User: A methionine on a strand of LptA, the lipopolysaccharide export protein, lies against both a strand and a helix of this minibinder. How do the two proteins meet?

Target: MKNLRIYSVFLLIVSGSPLHSIDKPDNQQPLQIDANSIQHNDARAVTKFIGNVVLIRGDLTLKGDSLILNQTEDGLSFGRVMGSPAVFQTRRTVEDGWVKGEALELDYDERNSTFLLKGNARLVRLEKGKIKEEVSGDELSYNSDSEVYKAITEPGETRTRMTVIPKPSDE

Starting binder: HSKPKYDMKPIRDGDILSADVSADGKIIAKFSIDLKKGKDELEFKQGQNLSVLQFYYDLFLEIAEELKQ

Folding the sequences together gives this model.
Amino acid sequence: MKNLRIYSVFLLIVSGSPLHSIDKPDNQQPLQIDANSIQHNDARAVTKFIGNVVLIRGDLTLKGDSLILNQTEDGLSFGRVMGSPAVFQTRRTVEDGWVKGEALELDYDERNSTFLLKGNARLVRLEKGKIKEEVSGDELSYNSDSEVYKAITEPGETRTRMTVIPKPSDE
Amino acid sequence: HSKPKYDMKPIRDGDILSADVSADGKIIAKFSIDLKKGKDELEFKQGQNLSVLQFYYDLFLEIAEELKQ
Repeated sequence: MKNLRIYSVFLLIVSGSPLHSIDKPDNQQPLQIDANSIQHNDARAVTKFIGNVVLIRGDLTLKGDSLILNQTEDGLSFGRVMGSPAVFQTRRTVEDGWVKGEALELDYDERNSTFLLKGNARLVRLEKGKIKEEVSGDELSYNSDSEVYKAITEPGETRTRMTVIPKPSDE
Repeated sequence: HSKPKYDMKPIRDGDILSADVSADGKIIAKFSIDLKKGKDELEFKQGQNLSVLQFYYDLFLEIAEELKQ
């Protein structure tokens, strides 16, 4: 005689915050770059990517017309993207959110976790596909580790604006 | 719950005007401007009330403009 009884142990899990998906940091993910053509500078370990450039590393995406990429000896990257506009997006580690930026020139510094945006610069923070913060100006930076915005305005250039612009359509 | 109490403290040191904006005593933004050259900077952490920061930034720049005269 066998009695087939399955005990279901009810485990009450009480969580006050979402469980973060702790992936490897972006700088430990593969670096993937697509472009129409590539020009190598064998003397300086610098690679120029030209035409419809897309760089992906983990949750980081960079896009533009051209990319100049330099890697340091410890594998960290410095990149300059030019475009009309050059754009980036990266995922926030704390919430299910994103930061997107655009400018004429975008400098990516992986060692310092900074994005420097020059010329018609715009940064937005999104949650669930909705813009929650928008900053625009002449020169902006975003640090993805500290989540700090910085803006620099030269005399006579476009003044920094910090507003939430889109109105909800359902209100 | 009550709204944060906001404050801004402008300080001039020579040609540099700077200010910290605080919410309930915690610094949430920093502004600076070179009064002679006109270059200004600001910085703030994500998640701030941007309407409040815009108000104080506009006020900070107006103070700077009065000091240049």

Reply: Every structure here, and every gain, loss or tie, is a computed estimate rather than a measurement. The binder's fifth strand pairs with the target's backbone at Tyr149, Ala151 and Thr153. That methionine, target Met162, touches binder Leu42 and Phe44 on the strand and Leu50, Leu53 and Tyr57 on the helix. A loop links strand to helix. All swaps are in the binder, and residues numbered above 69 are the target's.

User: What does Phe44Ala/Lys45His/Tyr57Leu do in the first round?

Reply: Predicted affinity falls sharply, and no reliable complex emerges. Phe44 originally rests on target Val135, Tyr149 and Met162, Tyr57 on Thr160 and Met162, and loop Lys45 forms a salt bridge with Glu147. Removing both rings probably strips away hydrophobic packing.

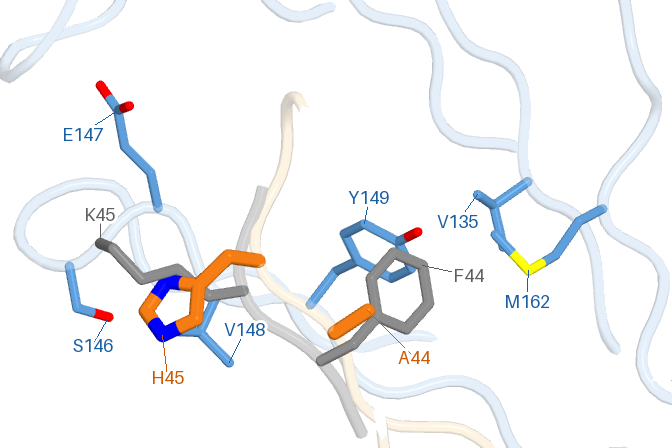
Phe44Ala/Lys45His near target Val135, Glu147 and Tyr149, with old side chains gray, new ones orange and target residues blue. Dashes in these pictures mark polar contacts in a single prediction; some don't hold up in repeat predictions, and the text doesn't count them.

User: And Glu41Asp/Leu42Trp/Gln46Leu?

Reply: This is expected to be a much weaker binder, with its placement uncertain. Aspartate shortens the side chain touching target Ile152, tryptophan may crowd Ala151 and Met162, and leucine cannot make loop Gln46's hydrogen bonds to Arg92, Tyr142 and Tyr149.

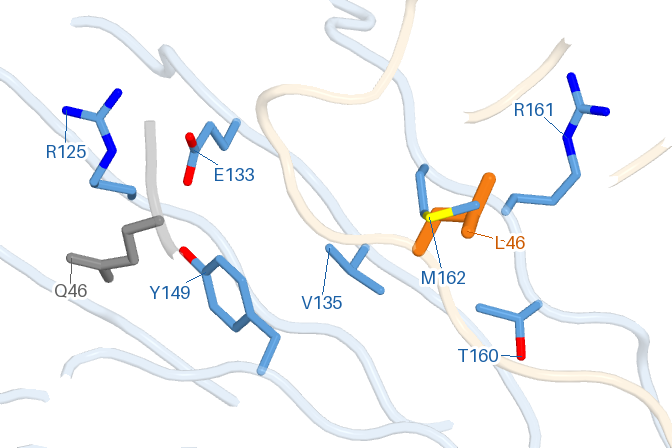
Gln46Leu laid onto the earlier pose, with target Arg125, Glu133 and Tyr149.

User: What about Asp40Ala/Gln46Val/Leu59Arg?

Reply: Predicted affinity falls. Val46 still touches target Arg125 and Tyr149 but gives up glutamine's side-chain hydrogen bonds, and Lys45's salt bridge disappears. Strand position 40 keeps its backbone bond to Thr153, while helix position 59 has no lasting contact either way.

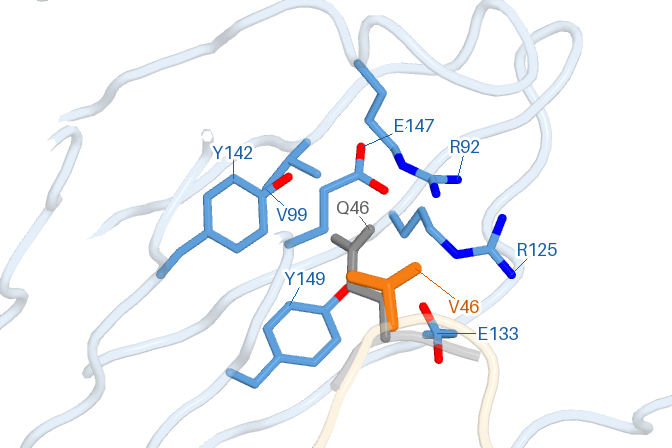
Gln46Val among target Arg92, Arg125 and Tyr149.

User: How does Leu50Gln/Leu53Val/Asp58Ala fare in the helix?

Reply: A weaker binder is expected. Gln50 keeps target Glu133 but loses Met162 and Thr163, so a polar side chain may suit this patch poorly. Val53 still reaches Met162, and neither residue at 58 holds a contact.

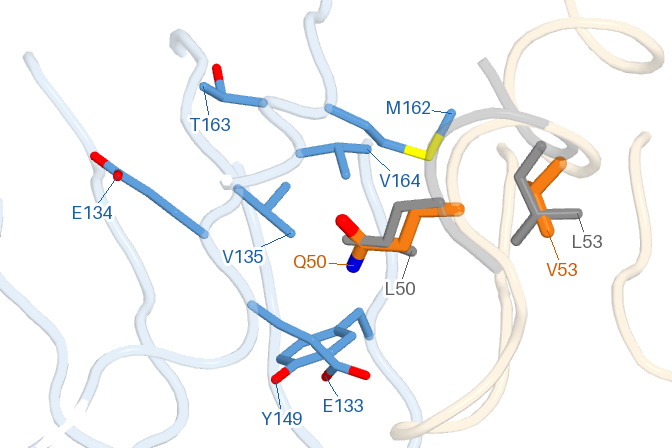
Leu50Gln/Leu53Val beside target Glu133 and Met162.

User: And Leu50Ile/Leu53Val/Gln54Ser?

Reply: Again, predicted affinity falls. Ile50 and Val53 both meet target Met162, but Ser54 seems too short to retain Gln54's hydrogen bond to its backbone.

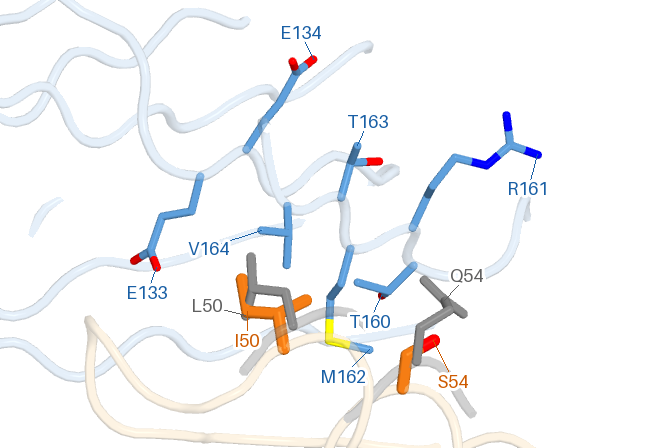
Leu50Ile/Gln54Ser near target Met162 and Val164.

User: What comes of Lys45Val/Leu50Tyr/Gln54Asp?

Reply: Predicted affinity falls steeply, leaving no trustworthy pose. Valine cannot form the salt bridge with target Glu147, tyrosine may be too bulky beside Met162, and aspartate lacks glutamine's hydrogen-bond donor.

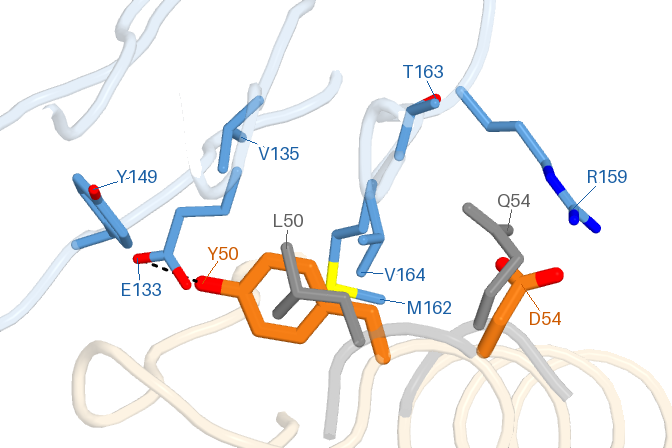
Leu50Tyr/Gln54Asp with target Glu133 and Met162.

User: How about Lys39Leu/Leu42Gln/Gln54Asn?

Reply: It is expected to be a weaker binder. On the strand, position 39 loses its salt bridge to target Glu154, and Gln42 trades leucine's packing for a hydrogen bond to Thr160's backbone. Asn54 preserves the Met162 bond. New salt bridges to Arg159 and Arg161 apparently do not compensate.

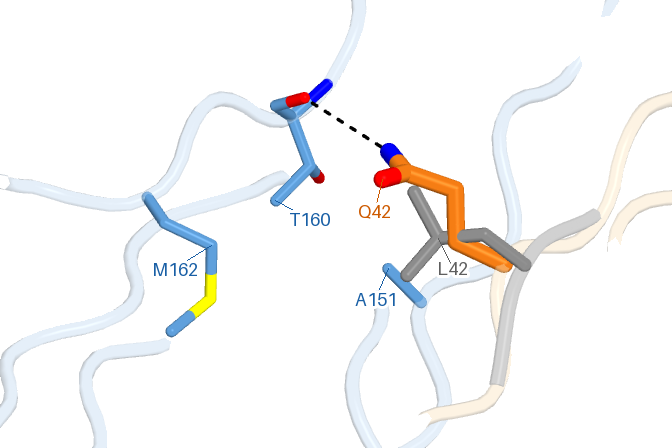
Leu42Gln beside target Ala151, Thr160 and Met162.

User: What happens with Asp40Pro/Gln46Val/Leu53Ile?

Reply: Predicted affinity falls a long way. Pro40 retains the backbone bond to target Thr153 and Ile53 stays on Met162, but Gln46's side-chain hydrogen bonds and Lys45's salt bridge go. Neighbouring Lys39 and Leu42 also lose some packing, suggesting that proline distorts the strand.

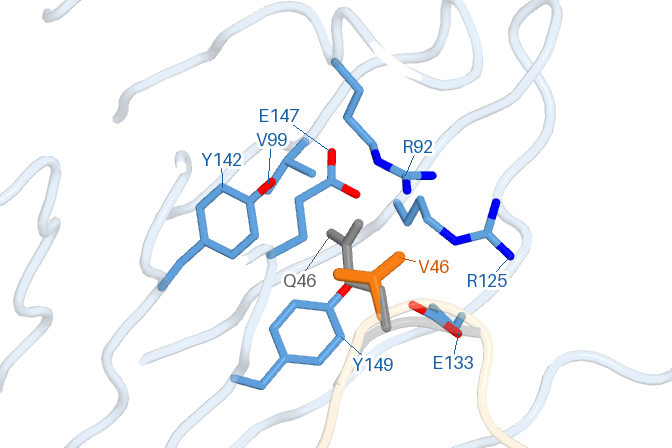
Gln46Val near target Arg92, Glu147 and Tyr149.

User: And Gly38Met/Gln46Val/Ser51Asn?

Reply: Predicted affinity rises, making this the best design so far, and all three swaps carry forward. Val46 lies against target Arg92, Arg125, Glu147 and Tyr149, strand Met38 only grazes Thr153 through Pro155, and helix Asn51 newly brushes Val164. With polar bonds lost at 45 and 46, the contacts do not explain the gain. Val46 also appears in two losing rounds, so it cannot simply take the credit.

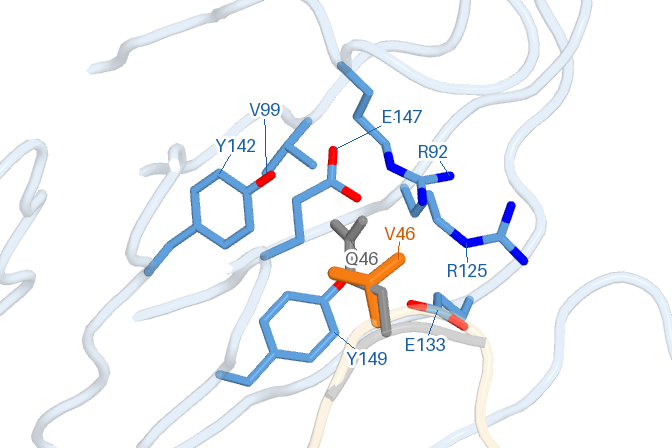
Gln46Val with target Arg92, Arg125 and Tyr149.

User: From there, what does Lys37Gln/Tyr57Phe/Leu61Val do?

Reply: A far weaker binder is expected. Without the hydroxyl, Phe57 merely skims target Thr160 and Met162, a possible cause. Helix Val61 still meets Arg159, and loop position 37 remains marginal at Pro155.

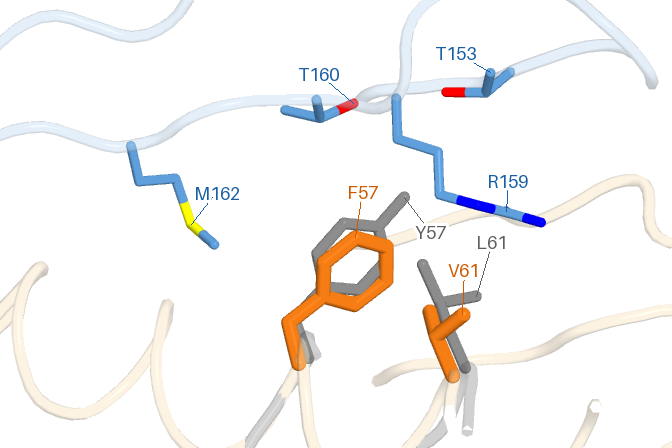
Tyr57Phe/Leu61Val beside target Arg159, Thr160 and Met162.

User: What about Asp40Asn/Gly47Gln/Leu53Ala?

Reply: Predicted affinity falls heavily, and the binder has no dependable placement. Gly47's backbone bonds to target Glu133 in a loop shape that may need glycine's flexibility, and Ala53 offers Met162 less surface. Asn40 removes a charge near Thr153.

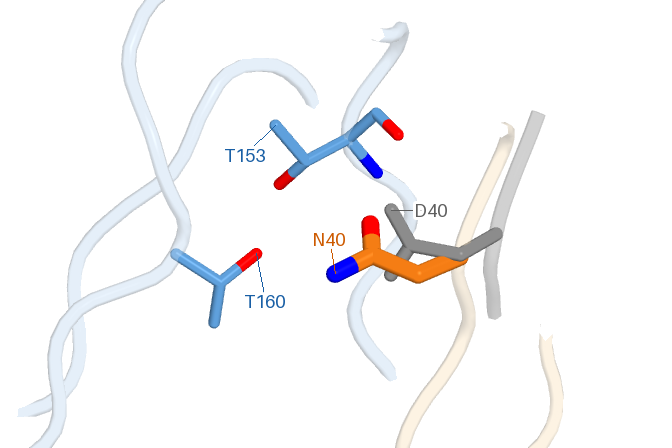
Asp40Asn with target Thr153 and Thr160.

User: And Lys45Ser/Val46Tyr/Leu61Phe?

Reply: This is expected to be a weaker binder. Tyr46 gains hydrogen bonds to target Arg92 and Glu95, but Phe44 loses Val135 and Gly47 its bond to Glu133, as though the ring displaces the loop. Position 45 stays peripheral, and Phe61 keeps the Arg159 contact.

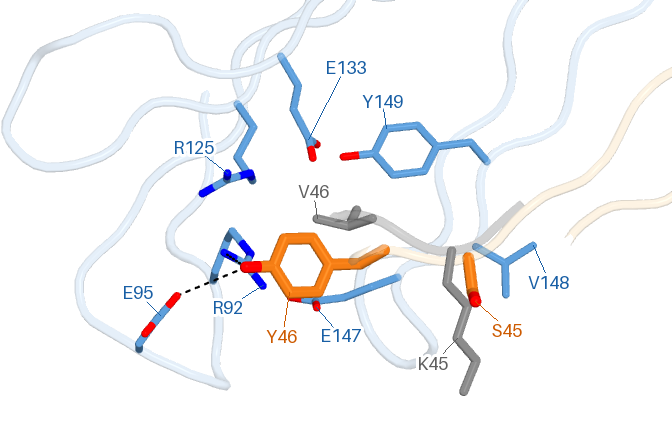
Lys45Ser/Val46Tyr near target Arg92, Glu95 and Glu147.

User: How does Asp40His/Gly47Asn/Gln48Asn turn out?

Reply: Predicted affinity falls sharply, with no credible complex. Asp40 binds target Thr153 through its backbone and loop Gln48 hardly reaches Glu133, so losing Gly47 is again a suspect, though position 40 changes both times.

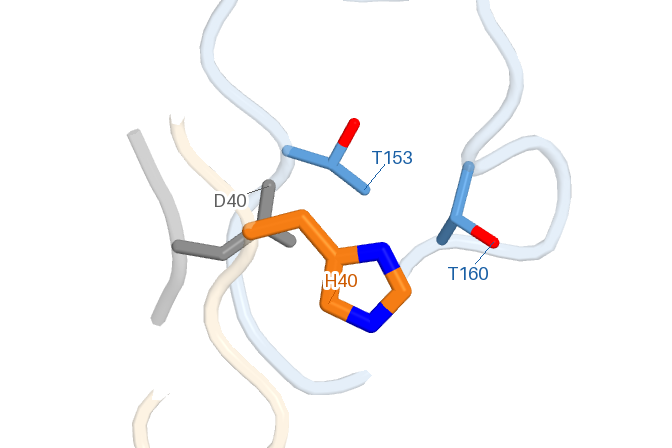
Asp40His with target Thr153 and Thr160.

User: What of Met38Gly/Leu42Val/Val46Glu?

Reply: Predicted affinity holds about level, and the swaps are not kept. Glu46 forms salt bridges with target Arg92 and Arg125 but sits near negative Glu147. Val42 retains Met162 while losing packing on Ala151 and Thr160, and position 38 remains marginal. Gains and losses may cancel.

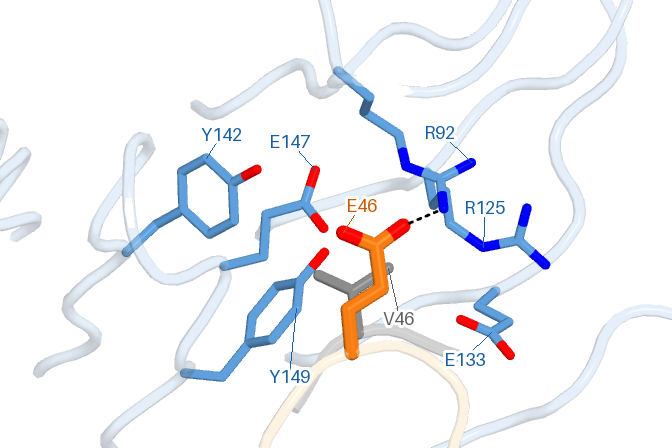
Val46Glu among target Arg92, Arg125 and Glu147.

User: And Glu43Ser/Asn51Gln/Tyr57His?

Reply: It is expected to be a much weaker binder. Strand Ser43 still touches target Lys150 and Gln51 still brushes Val164, but His57 loses Thr160 and scarcely reaches Met162. As with phenylalanine, tyrosine's fit seems hard to reproduce.

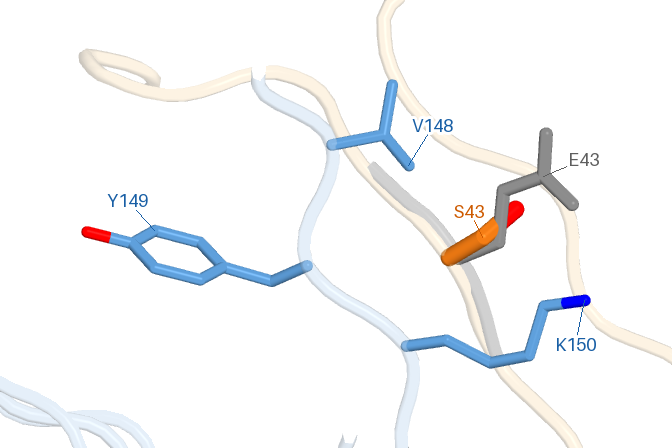
Glu43Ser beside target Val148 and Lys150.

User: What does Glu43Lys/Phe44Pro/Gln54His give?

Reply: Predicted affinity falls steeply, and the pose is unresolved. Proline lacks both Phe44's ring and a backbone NH for pairing with target Tyr149. Lys43 might repel Lys150, and His54 may miss glutamine's bond to Met162.

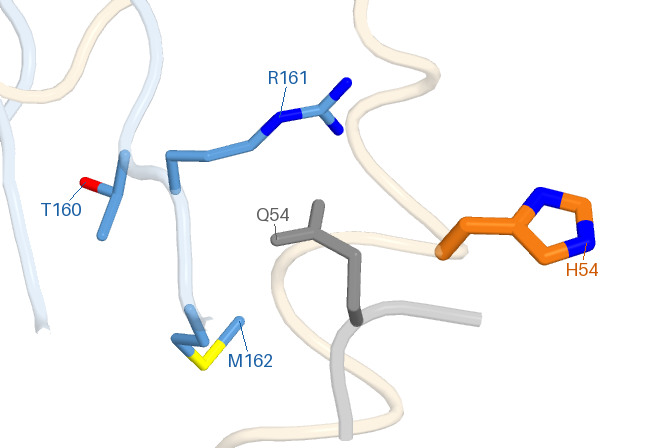
Gln54His laid onto the earlier pose, near target Arg161 and Met162.

User: How about Phe44Arg/Val46Leu/Leu61Ile?

Reply: A far weaker binder is expected, again without a reliable structure. Arginine would bring charge into Phe44's hydrophobic site, probably a greater disruption than Leu46 near target Arg125 or Ile61 near Arg159.

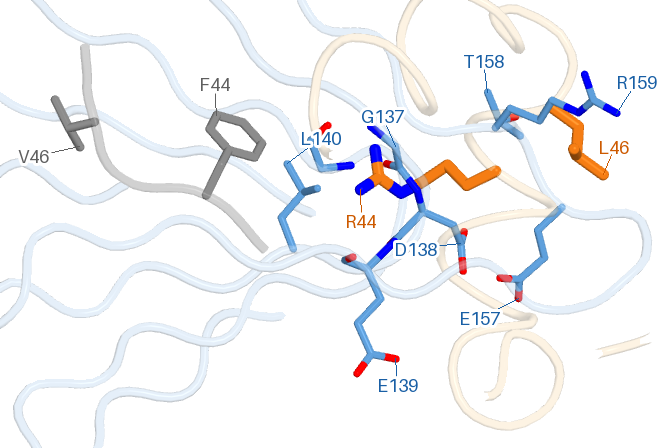
Phe44Arg/Val46Leu laid onto the earlier pose, with target Asp138, Glu139 and Arg159.

User: And Glu43Gln/Gln48Pro/Asn51Asp?

Reply: This is expected to be a stronger binder and becomes the best design so far. Gln43 adds target Val148 to its Lys150 contact, Asp51 settles against Val164, and Pro48, hardly touching the target, may stiffen the loop. Val46 shifts from Glu147 toward Glu133, and the loop's backbone bonds to both are lost. No swap's share is isolated.

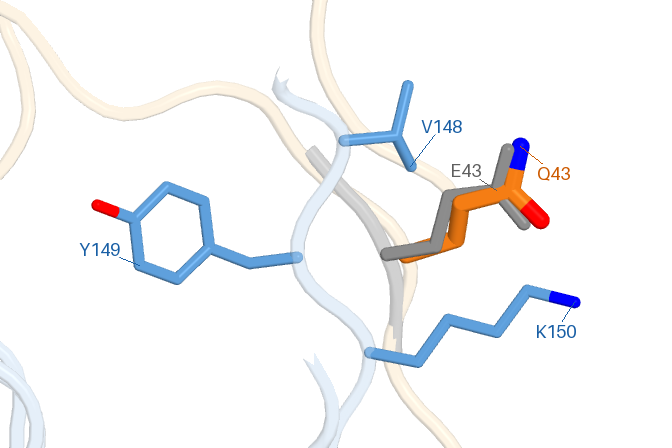
Glu43Gln beside target Val148 and Lys150.

User: What happens with Leu42Met/Lys45Pro/Leu50Ile?

Reply: Predicted affinity falls greatly. Met42 adds target Met162, Ile50 adds Tyr149 and Val164, and the loop's backbone bonds return. However, Pro45 loosens from Val148, and hydrogen bonds from binder Met38 to Arg159 and from Asp40's side chain to Thr153 vanish. These mixed changes do not explain so large a loss, though proline may strain the loop.

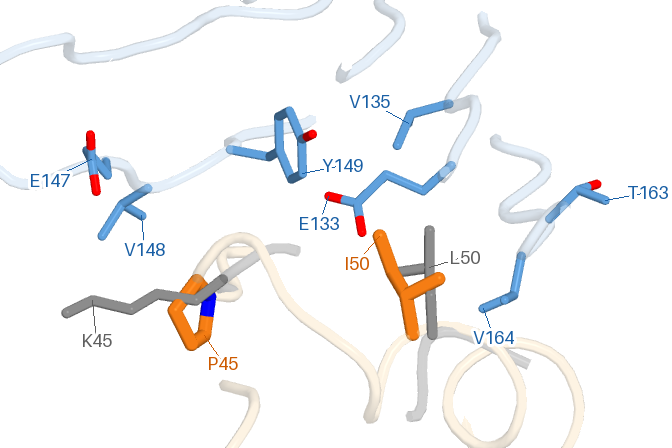
Lys45Pro/Leu50Ile near target Val148, Tyr149 and Val164.

User: Which design is best overall?

Reply: The one carrying Gly38Met/Glu43Gln/Gln46Val/Gln48Pro/Ser51Asp, which is expected to be a far stronger binder than the start.

Its sequence: HSKPKYDMKPIRDGDILSADVSADGKIIAKFSIDLKKMKDELQFKVGPNLDVLQFYYDLFLEIAEELKQ

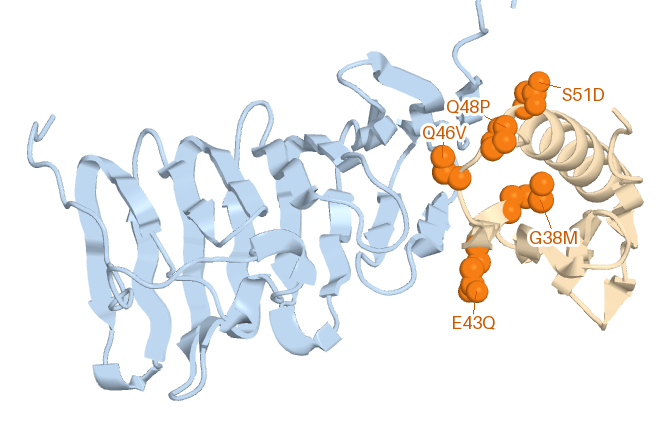
The final complex, with the target pale blue, the binder pale orange and side chains that differ from the start as orange spheres.

User: So what does this target want from a binder?

Reply: The predictions favor a strand whose positions 40, 42 and 44 pair with target Thr153, Ala151 and Tyr149, with an aliphatic side chain at 42 and phenylalanine at 44. Around target Met162, they favor leucines at 50 and 53, a hydrogen-bonding amide at 54 and tyrosine at 57. Binder Lys39 and Asp40 complement the charges of target Glu154 and Arg159. The best design combines these with compact Val46, Gly47 and Pro48 in the loop, Gln43 on target Val148 and Asp51 on Val164.

Because the swaps come in groups, these preferences are inferences. The predictions argue against proline at 40, 44 or 45, polar replacements at 42 or 50, and giving up Phe44, Gly47 or Tyr57.